# Substitutions in a minibinder against a response regulator transcription factor

The target is a response regulator transcription factor from a Chthoniobacterales bacterium, possibly a single domain of the protein.

Target sequence: MRVLIADDERAFATTFADLLRSCGHEVVDVVFSGLDAIRSYHRHRPDVVLMDFNMARLNGLTACRNILSSDPAGRIIFLTGVSNAADLDPLLSGAIASLRKPIKVQELEDVLRNLQGGPAAPAQADGK

Starting minibinder sequence: MSKEEKIEELEEDRRELKELLKDQARRMKIRRRKLNNSNLSPEQKERIEKLIKEGMPDFNDLMKEVEKIDKEIKELKERQ

A model of the two together, with the target as the first chain:
């Protein structure tokens, strides 16, 4: 998948990008603020955005809503340090999922596989 | 990076945040016009009303970021 990473923890974002690339994903950009996430989304039109909540120069929630206001088909997964899942309600943010840091690559891969067709999606995947 | 270069980056960020505010305001105006001037299904009306309601906190967050940038610029200018 073509992935945009928006997280202001630069060492984490860079290392995670390398990890995703080794798993066969294309990381189209790594940005460190909500404002840059919006800029980069419109430039690259990724398949999915991995968005941190707590970023300088606009938080991830507002960035997510801005992106979805202009592109309702946008797919955003929040990365959060919050331990309480109730604060991560996708219906409130419009995001499709939330993952708690530290992120396990397998957990992310499971979410991404579900986006591409789901584990039991027989006919939509084009019965080639 | 020099102090002037950092101030210039902050001013650019402020300018882009203000453009996002203008775009959000334009979208809200279009949405409100749709509610008033169109025959909408109940589901379409509810979705548009939700988008308007959710957009109000985003205006506040964008304005807060502009205010933070204004403070950062002021502090840099005072740090002689």

All structures and binding effects here are model predictions, so experiments might show something different.

## Valine in place of Glu54

Predicted affinity with valine in place of the binder's Glu54 stood above that of the starting design. The original binder could not be placed reliably on the target, whereas this variant settled with Val54, in its second helix, against the target's Arg65.

Glutamate might seem the natural partner for arginine, but an arginine also has a hydrocarbon stem on which a small nonpolar group can rest. That may be what suited valine. This variant became the baseline, the design against which the next was compared.

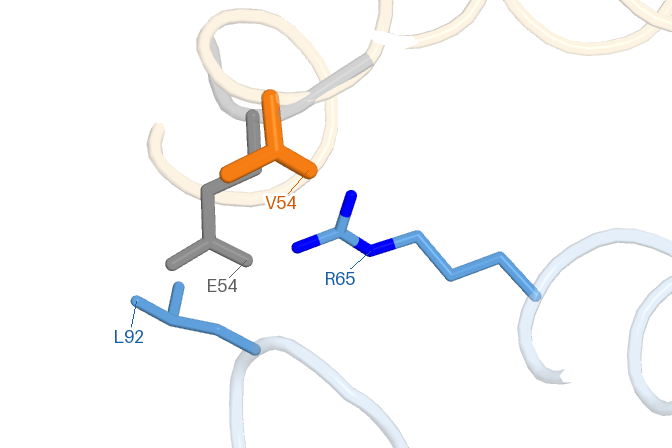
Valine in place of Glu54 near the target's Arg65 and Leu92, with the old binder laid onto the new pose, the old side chain gray, the new one orange and target residues blue. Only one of the repeated predictions is pictured each time, with dashes for its possible hydrogen bonds; the text goes by what most predictions agree on, which may be fewer bonds.

## Glycine in place of Arg27, valine in place of Ile69 and lysine in place of Glu72

These substitutions left the binder's modelled hold on the target far looser, with no dependable pose. In the baseline, Arg27 in the binder's first helix hydrogen-bonded to the target's Asn66 and lay against its Ser69. In the second helix, Ile69 rested on the target's Arg57 while Glu72 formed a salt bridge with it.

Glycine removes the side chain and tends to destabilize helices, and lysine puts a positive charge beside a positive arginine. Either could have hurt, but the effects could not be separated. None of the substitutions was kept.

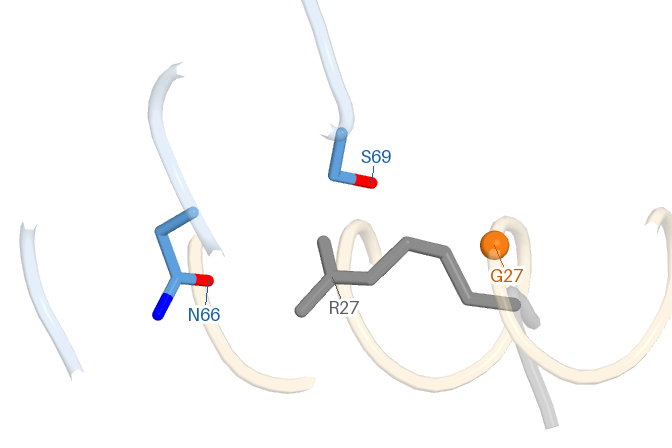
Glycine in place of Arg27, with the target's Asn66 and Ser69.

## Lysine in place of Arg47 and tryptophan in place of Asp61

With this pair in the second helix, the binder's affinity was predicted to fall. Its Arg47 had leaned on the target's Leu91, and its Asp61 had hydrogen-bonded to the target's Asn59 and Thr62. The variant's position on the target was too uncertain to assign new contacts.

Trading a small hydrogen-bond acceptor for a bulky ring seems the more disruptive change, though the lysine may have contributed. The baseline stayed as it was.

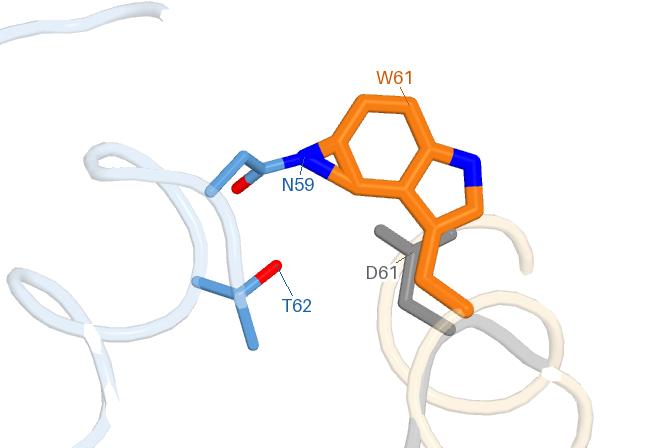
Tryptophan in place of Asp61, with the target's Asn59 and Thr62.

## Glutamate in place of Asp23, lysine in place of Glu43 and alanine in place of Val54

Computed binding by this variant resembled that of the baseline. Binder positions 23 and 43 made no lasting contact with the target before or after. At position 54, valine's packing against the target's Arg65 gave way to a hydrogen bond from the alanine backbone to the same residue.

This suggests that the site accepts small, uncharged side chains without requiring valine's exact shape. With no gain, the baseline kept Val54.

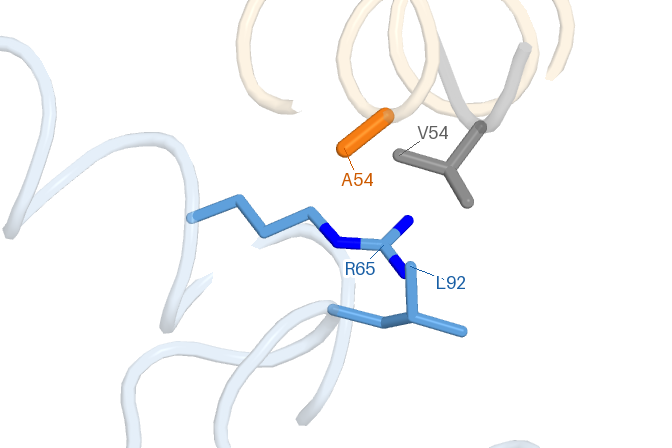
Alanine in place of Val54, with the target's Arg65 and Leu92.

## Phenylalanine in place of Leu20

With phenylalanine in place of Leu20, the design likely ranked below the baseline as a binder. This first-helix leucine had only grazed the target's Leu35, Ile38, Leu58 and Asn66. A larger hydrophobic group might have filled that mostly nonpolar patch, but the variant had no well-defined pose. The rigid ring may have been hard to accommodate, and the leucine stayed.

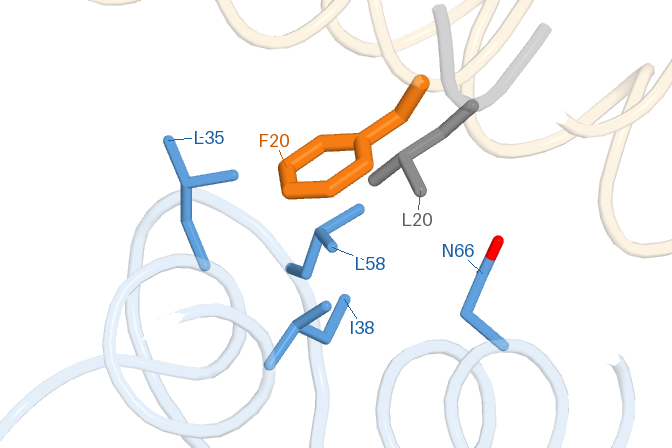
Phenylalanine in place of Leu20, with the target's Leu35, Ile38, Leu58 and Asn66.

## Glutamate in place of Lys68

After this charge reversal, binding was expected to stay level with the baseline. The binder's Lys68 had brushed the target's Arg57, so a negative charge might have offered a salt bridge. The glutamate made no persistent contact, however, suggesting that this position was too peripheral for the charge to help. It was not carried forward.

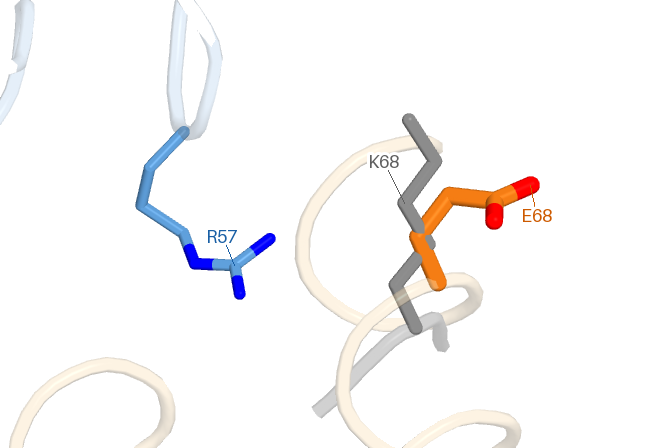
Glutamate in place of Lys68, with the target's Arg57.

## Glutamine in place of Lys68 and valine in place of Ile69

Predicted affinity after these substitutions stood above the baseline's. The binder's Gln68 lost the lysine's faint contact with the target's Arg57, while Val69 rested on that arginine as isoleucine had. Nearby, the binder's Asp61 gained packing against the target's Leu58 and a hydrogen bond to the backbone of its Asn59.

A smaller side chain may have let the helix settle closer to this target loop, although neither substitution was tested alone. The result also suggested that Val69 had not been the main problem in the earlier variant with Gly27 and Lys72. Both substitutions joined the baseline.

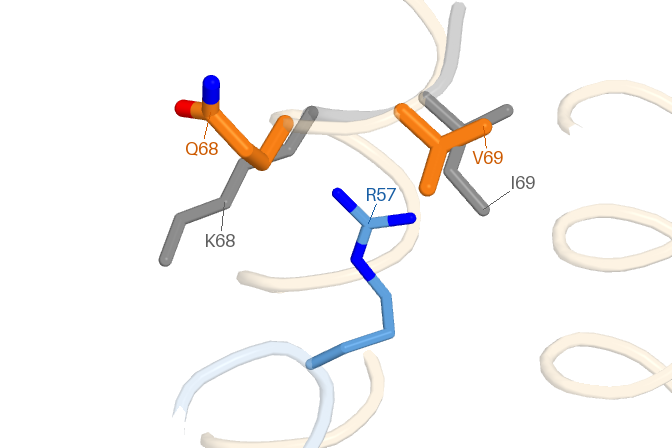
Valine in place of Ile69 and glutamine in place of Lys68, with the target's Arg57.

## Aspartate in place of Glu16

Aspartate in place of Glu16 tightened the binder's modelled hold on the target. Both versions of this first-helix residue lay against the target's Arg39 and formed a salt bridge with it, so the contacts did not explain the gain. Aspartate is one carbon shorter and might hold the same charge in place with less loss of flexibility. Asp16 was carried forward.

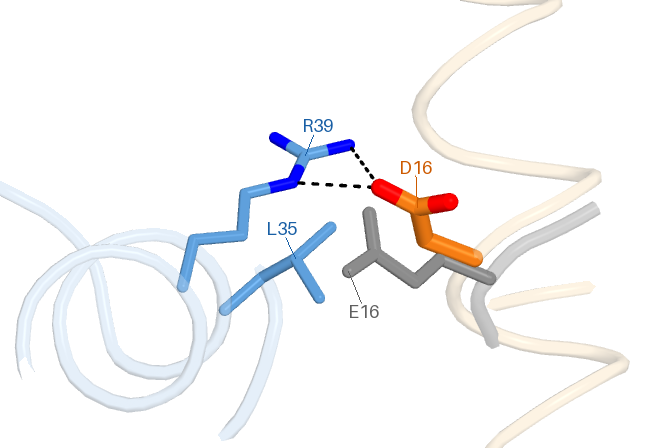
Aspartate in place of Glu16, with the target's Leu35 and Arg39.

## Phenylalanine in place of Leu20, on the updated baseline

When the updated binder carried phenylalanine at position 20, its affinity was predicted to fall. This time the variant had a defined pose, and the ring pressed against the target's Leu35, Ile38 and Asn66. Leucine had made only light contact with those residues and the target's Leu58.

Closer contact therefore did not mean better predicted binding. Having fared worse in both backgrounds, the ring may have been too bulky for the rest of the interface to sit well. Leu20 remained.

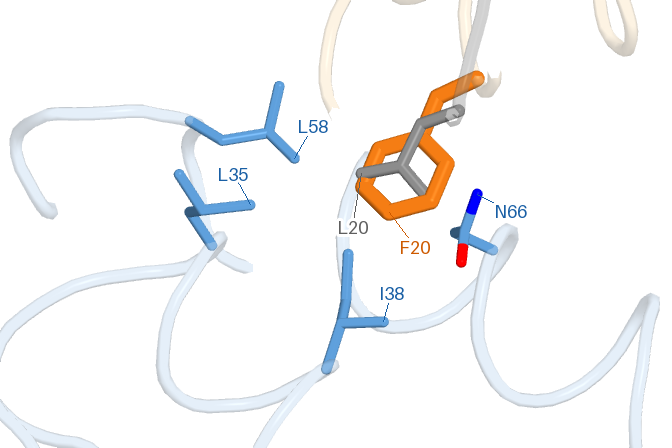
Phenylalanine in place of Leu20 on the updated baseline, with the target's Leu35, Ile38, Leu58 and Asn66.

## Leucine in place of Arg27, tryptophan in place of Lys34 and leucine in place of Lys50

Computed binding by this more hydrophobic variant was similar to the baseline's. The binder's Leu27 gave up the arginine's contact with the target's Ser69, and position 34 stayed clear of the target. The binder's Leu50 skimmed the target's Leu91 and Leu92, where lysine had skimmed only Leu91.

The new nonpolar groups apparently found little to bury themselves against, and Arg27 seemed dispensable in this background. None of the substitutions was adopted.

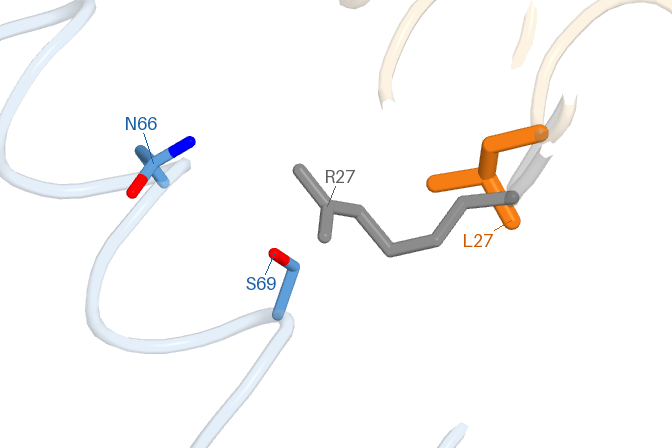
Leucine in place of Arg27, with the target's Asn66 and Ser69.

## Lysine in place of Arg47 and arginine in place of Glu72

With these substitutions, the design likely ranked beneath the baseline as a binder. Its position 47 had no regular contact with the target as either arginine or lysine. At position 72, arginine lost the glutamate's salt bridge to the target's Arg57. The binder's Val69 also came away from Arg57, and its Leu17 from the target's Leu58.

Charge repulsion disturbing this loop is a plausible cause, and it fits the earlier variant with Lys72. Still, neither charge reversal was tested alone, and Lys47 had also appeared in an earlier variant with weaker predicted binding. The baseline was unchanged.

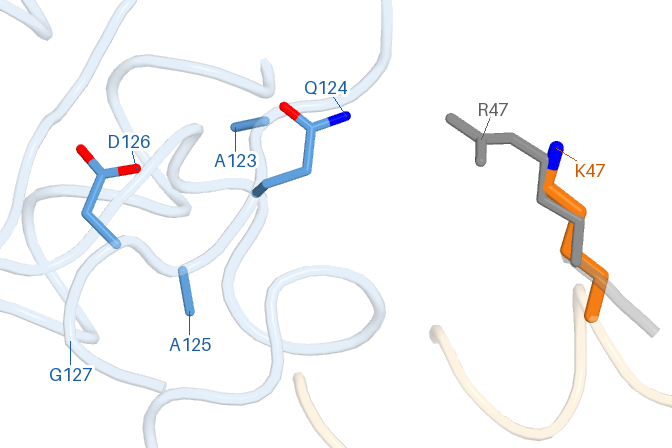
Lysine in place of Arg47, with the target's Ala123, Gln124, Ala125, Asp126 and Gly127.

## Phenylalanine in place of Leu17, arginine in place of Lys50 and tyrosine in place of Leu62

With this combination, binding was expected to increase over the baseline. The binder's Phe17 kept leucine's contacts with the target's Leu35 and Leu58 and also reached its Arg57. The binder's Tyr62 stayed against the target's Leu58, added packing with its Thr62 and hydrogen-bonded to its Asn66. Position 50 still only brushed the target's Leu91.

The neighbors adjusted too. The binder's Glu65 exchanged a salt bridge to the target's Arg57 for a hydrogen bond to the backbone of its Leu58, and the binder's Asp61 lost its bond to the target's Asn59 backbone.

The rings probably covered the area around the target's Leu58 more fully, with the tyrosine hydroxyl supplying a polar anchor, but the credit belongs to the set. All three substitutions entered the baseline.

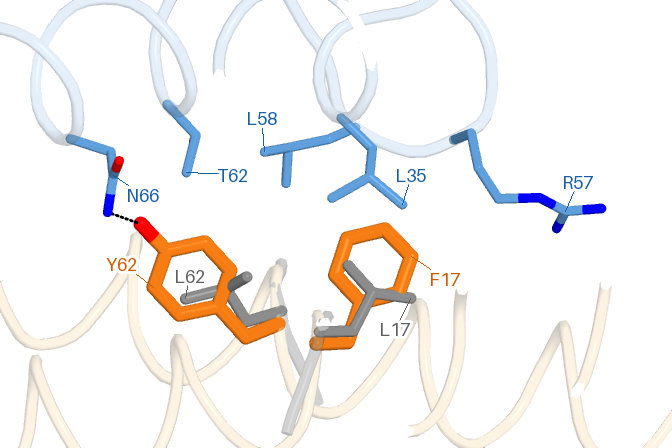
Phenylalanine in place of Leu17 and tyrosine in place of Leu62, with the target's Leu35, Arg57, Leu58, Thr62 and Asn66.

## Isoleucine in place of Pro57 and valine in place of Met63

Predicted affinity for this variant exceeded that of the baseline. The binder's Ile57 made glancing contact with the target's Arg65, which proline had not, while position 63 remained out of contact.

So small a change at the interface hardly explains the gain. Proline lacks the backbone hydrogen that helices use for bonding, so replacing it may have steadied the second helix, though Val63 could also have mattered. Both were carried forward.

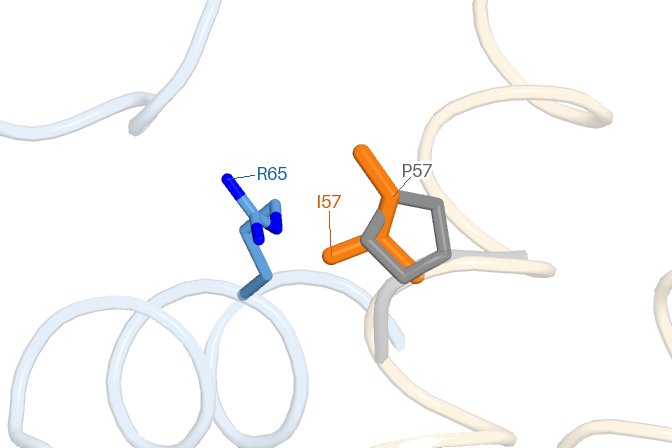
Isoleucine in place of Pro57, with the target's Arg65.

## Glutamate in place of Asp58 and methionine in place of Tyr62

This pair left the binder's modelled grip much looser than the baseline's. Its Asp58 had hydrogen-bonded to the target's Thr62 and formed a salt bridge with the target's Arg65. Glutamate still lay against both residues but made neither bond.

The binder's Met62 lost tyrosine's contacts with the target's Thr62 and Asn66, keeping only a light touch on its Leu58. The binder's Asp61 also lost a hydrogen bond to the target's Asn59. A longer acid and a missing hydroxyl-bearing ring probably unravelled this polar network between them, and neither was kept.

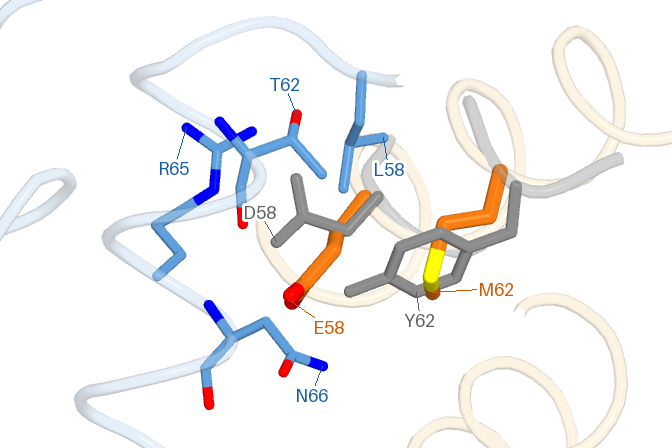
Glutamate in place of Asp58 and methionine in place of Tyr62, with the target's Leu58, Thr62, Arg65 and Asn66.

## Proline in place of Glu4 and asparagine in place of Asp61

With these substitutions, the binder's affinity was predicted to hold steady. Position 4, near the start of its first helix, lay off the interface either way. The binder's Asn61 kept the hydrogen bond to the target's Thr62 but dropped the one to its Asn59.

Set beside the earlier tryptophan variant, this suggested that a compact polar group mattered more here than a negative charge. The baseline retained Glu4 and Asp61.

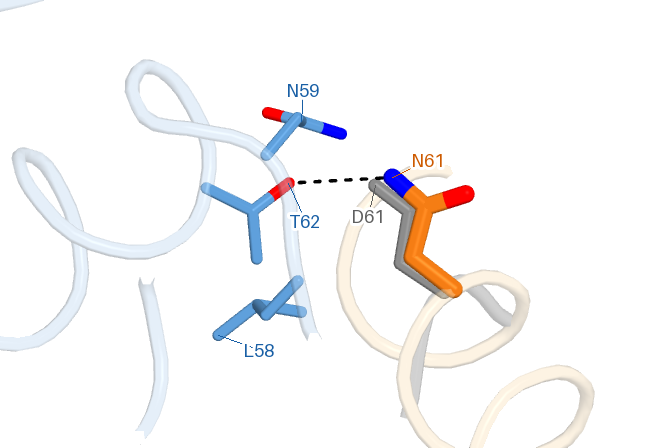
Asparagine in place of Asp61, with the target's Leu58, Asn59 and Thr62.

## Alanine in place of Lys29

Computed binding with alanine in place of Lys29 matched that of the baseline. Neither side chain at this first-helix position engaged the target, and alanine suits helices well, so there was presumably little to gain or lose. Lys29 stayed.

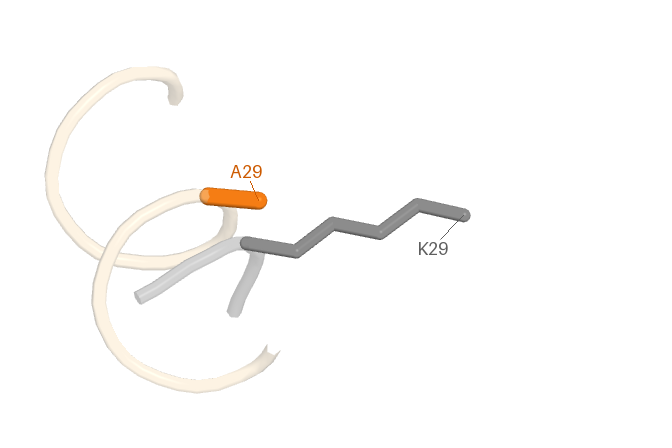
Alanine in place of Lys29, with no target residue close enough to be drawn.

## Alanine in place of Glu65

With alanine in place of Glu65, the design likely fell below the baseline as a binder. The glutamate had lain along the target's Arg57 and Leu58 and hydrogen-bonded to the Leu58 backbone. Alanine retained only the contact with Arg57.

Elsewhere, the binder's Asp16 picked up contact with the target's Leu35. The binder's Asp61 met the target's Leu58 and shifted its Asn59 hydrogen bond to that residue's backbone. These adjustments apparently could not replace glutamate's reach into the loop, and Glu65 was retained.

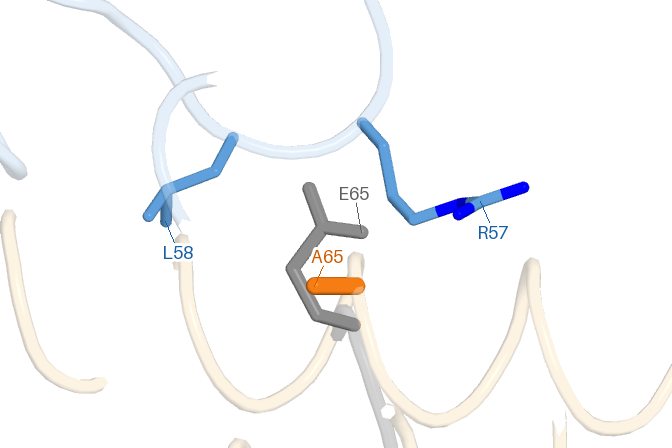
Alanine in place of Glu65, with the target's Arg57 and Leu58.

## Asparagine in place of Asp58

With asparagine in place of the binder's Asp58, binding was expected to decrease relative to the baseline. Asparagine still sat against the target's Thr62 and Arg65, but the hydrogen bond to the threonine and the salt bridge to the arginine were gone.

Asparagine has about aspartate's size without its charge, whereas the earlier glutamate had the charge with extra length. Both lost the same bonds, suggesting that this site needed a short, charged side chain. The substitution was not adopted.

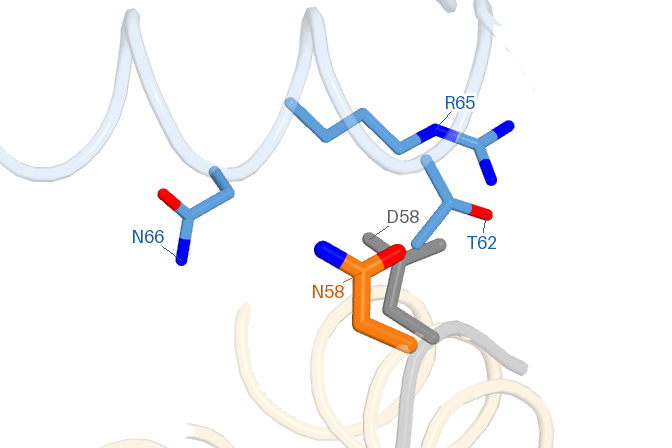
Asparagine in place of Asp58, with the target's Thr62, Arg65 and Asn66.

## The best design

The best design overall was the variant that introduced Ile57 and Val63. It also carried Asp16, Phe17, Arg50, Val54, Tyr62, Gln68 and Val69 from earlier variants. Its predicted binding was far better than the starting design's, and its interface was modelled with confidence.

Final sequence: MSKEEKIEELEEDRRDFKELLKDQARRMKIRRRKLNNSNLSPEQKERIERLIKVGMIDFNDYVKEVEQVDKEIKELKERQ

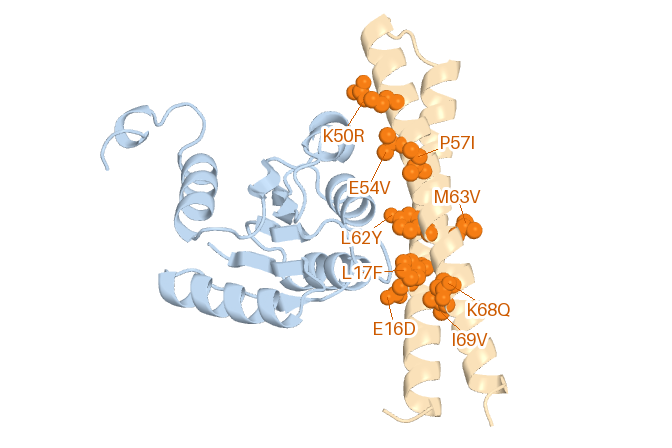
The whole final complex, with the target pale blue, the binder pale orange and the side chains that differ from the start shown as orange spheres.

## What this target wants from a binder

The predictions favored acidic side chains facing the target's arginines. The clearest case was the binder's Asp58, which bonded to the target's Arg65 and Thr62. On the binder's first helix, Asp16 paired with the target's Arg39 and did better than glutamate, while the untested Asp13 bridged to both Arg39 and Arg57. On the second helix, Glu72 also paired with the target's Arg57.

Around the target's Leu58, the predictions favored a design with aromatic rings at binder positions 17 and 62, the latter a tyrosine able to reach the target's Asn66. They also favored glutamate at binder position 65 to bond with the loop backbone, and a compact polar residue at 61 for the target's Thr62. Small nonpolar side chains suited binder positions 54 and 69, against the stems of the target's Arg65 and Arg57 respectively.

The predictions argued against phenylalanine at binder position 20, removing the charge at 58 and trimming 65 to alanine. With less certainty, because the substitutions came in groups, they also disfavored a positive charge at 72, lysine at 47, glycine at 27, tryptophan at 61, and glutamate at 58 together with methionine at 62.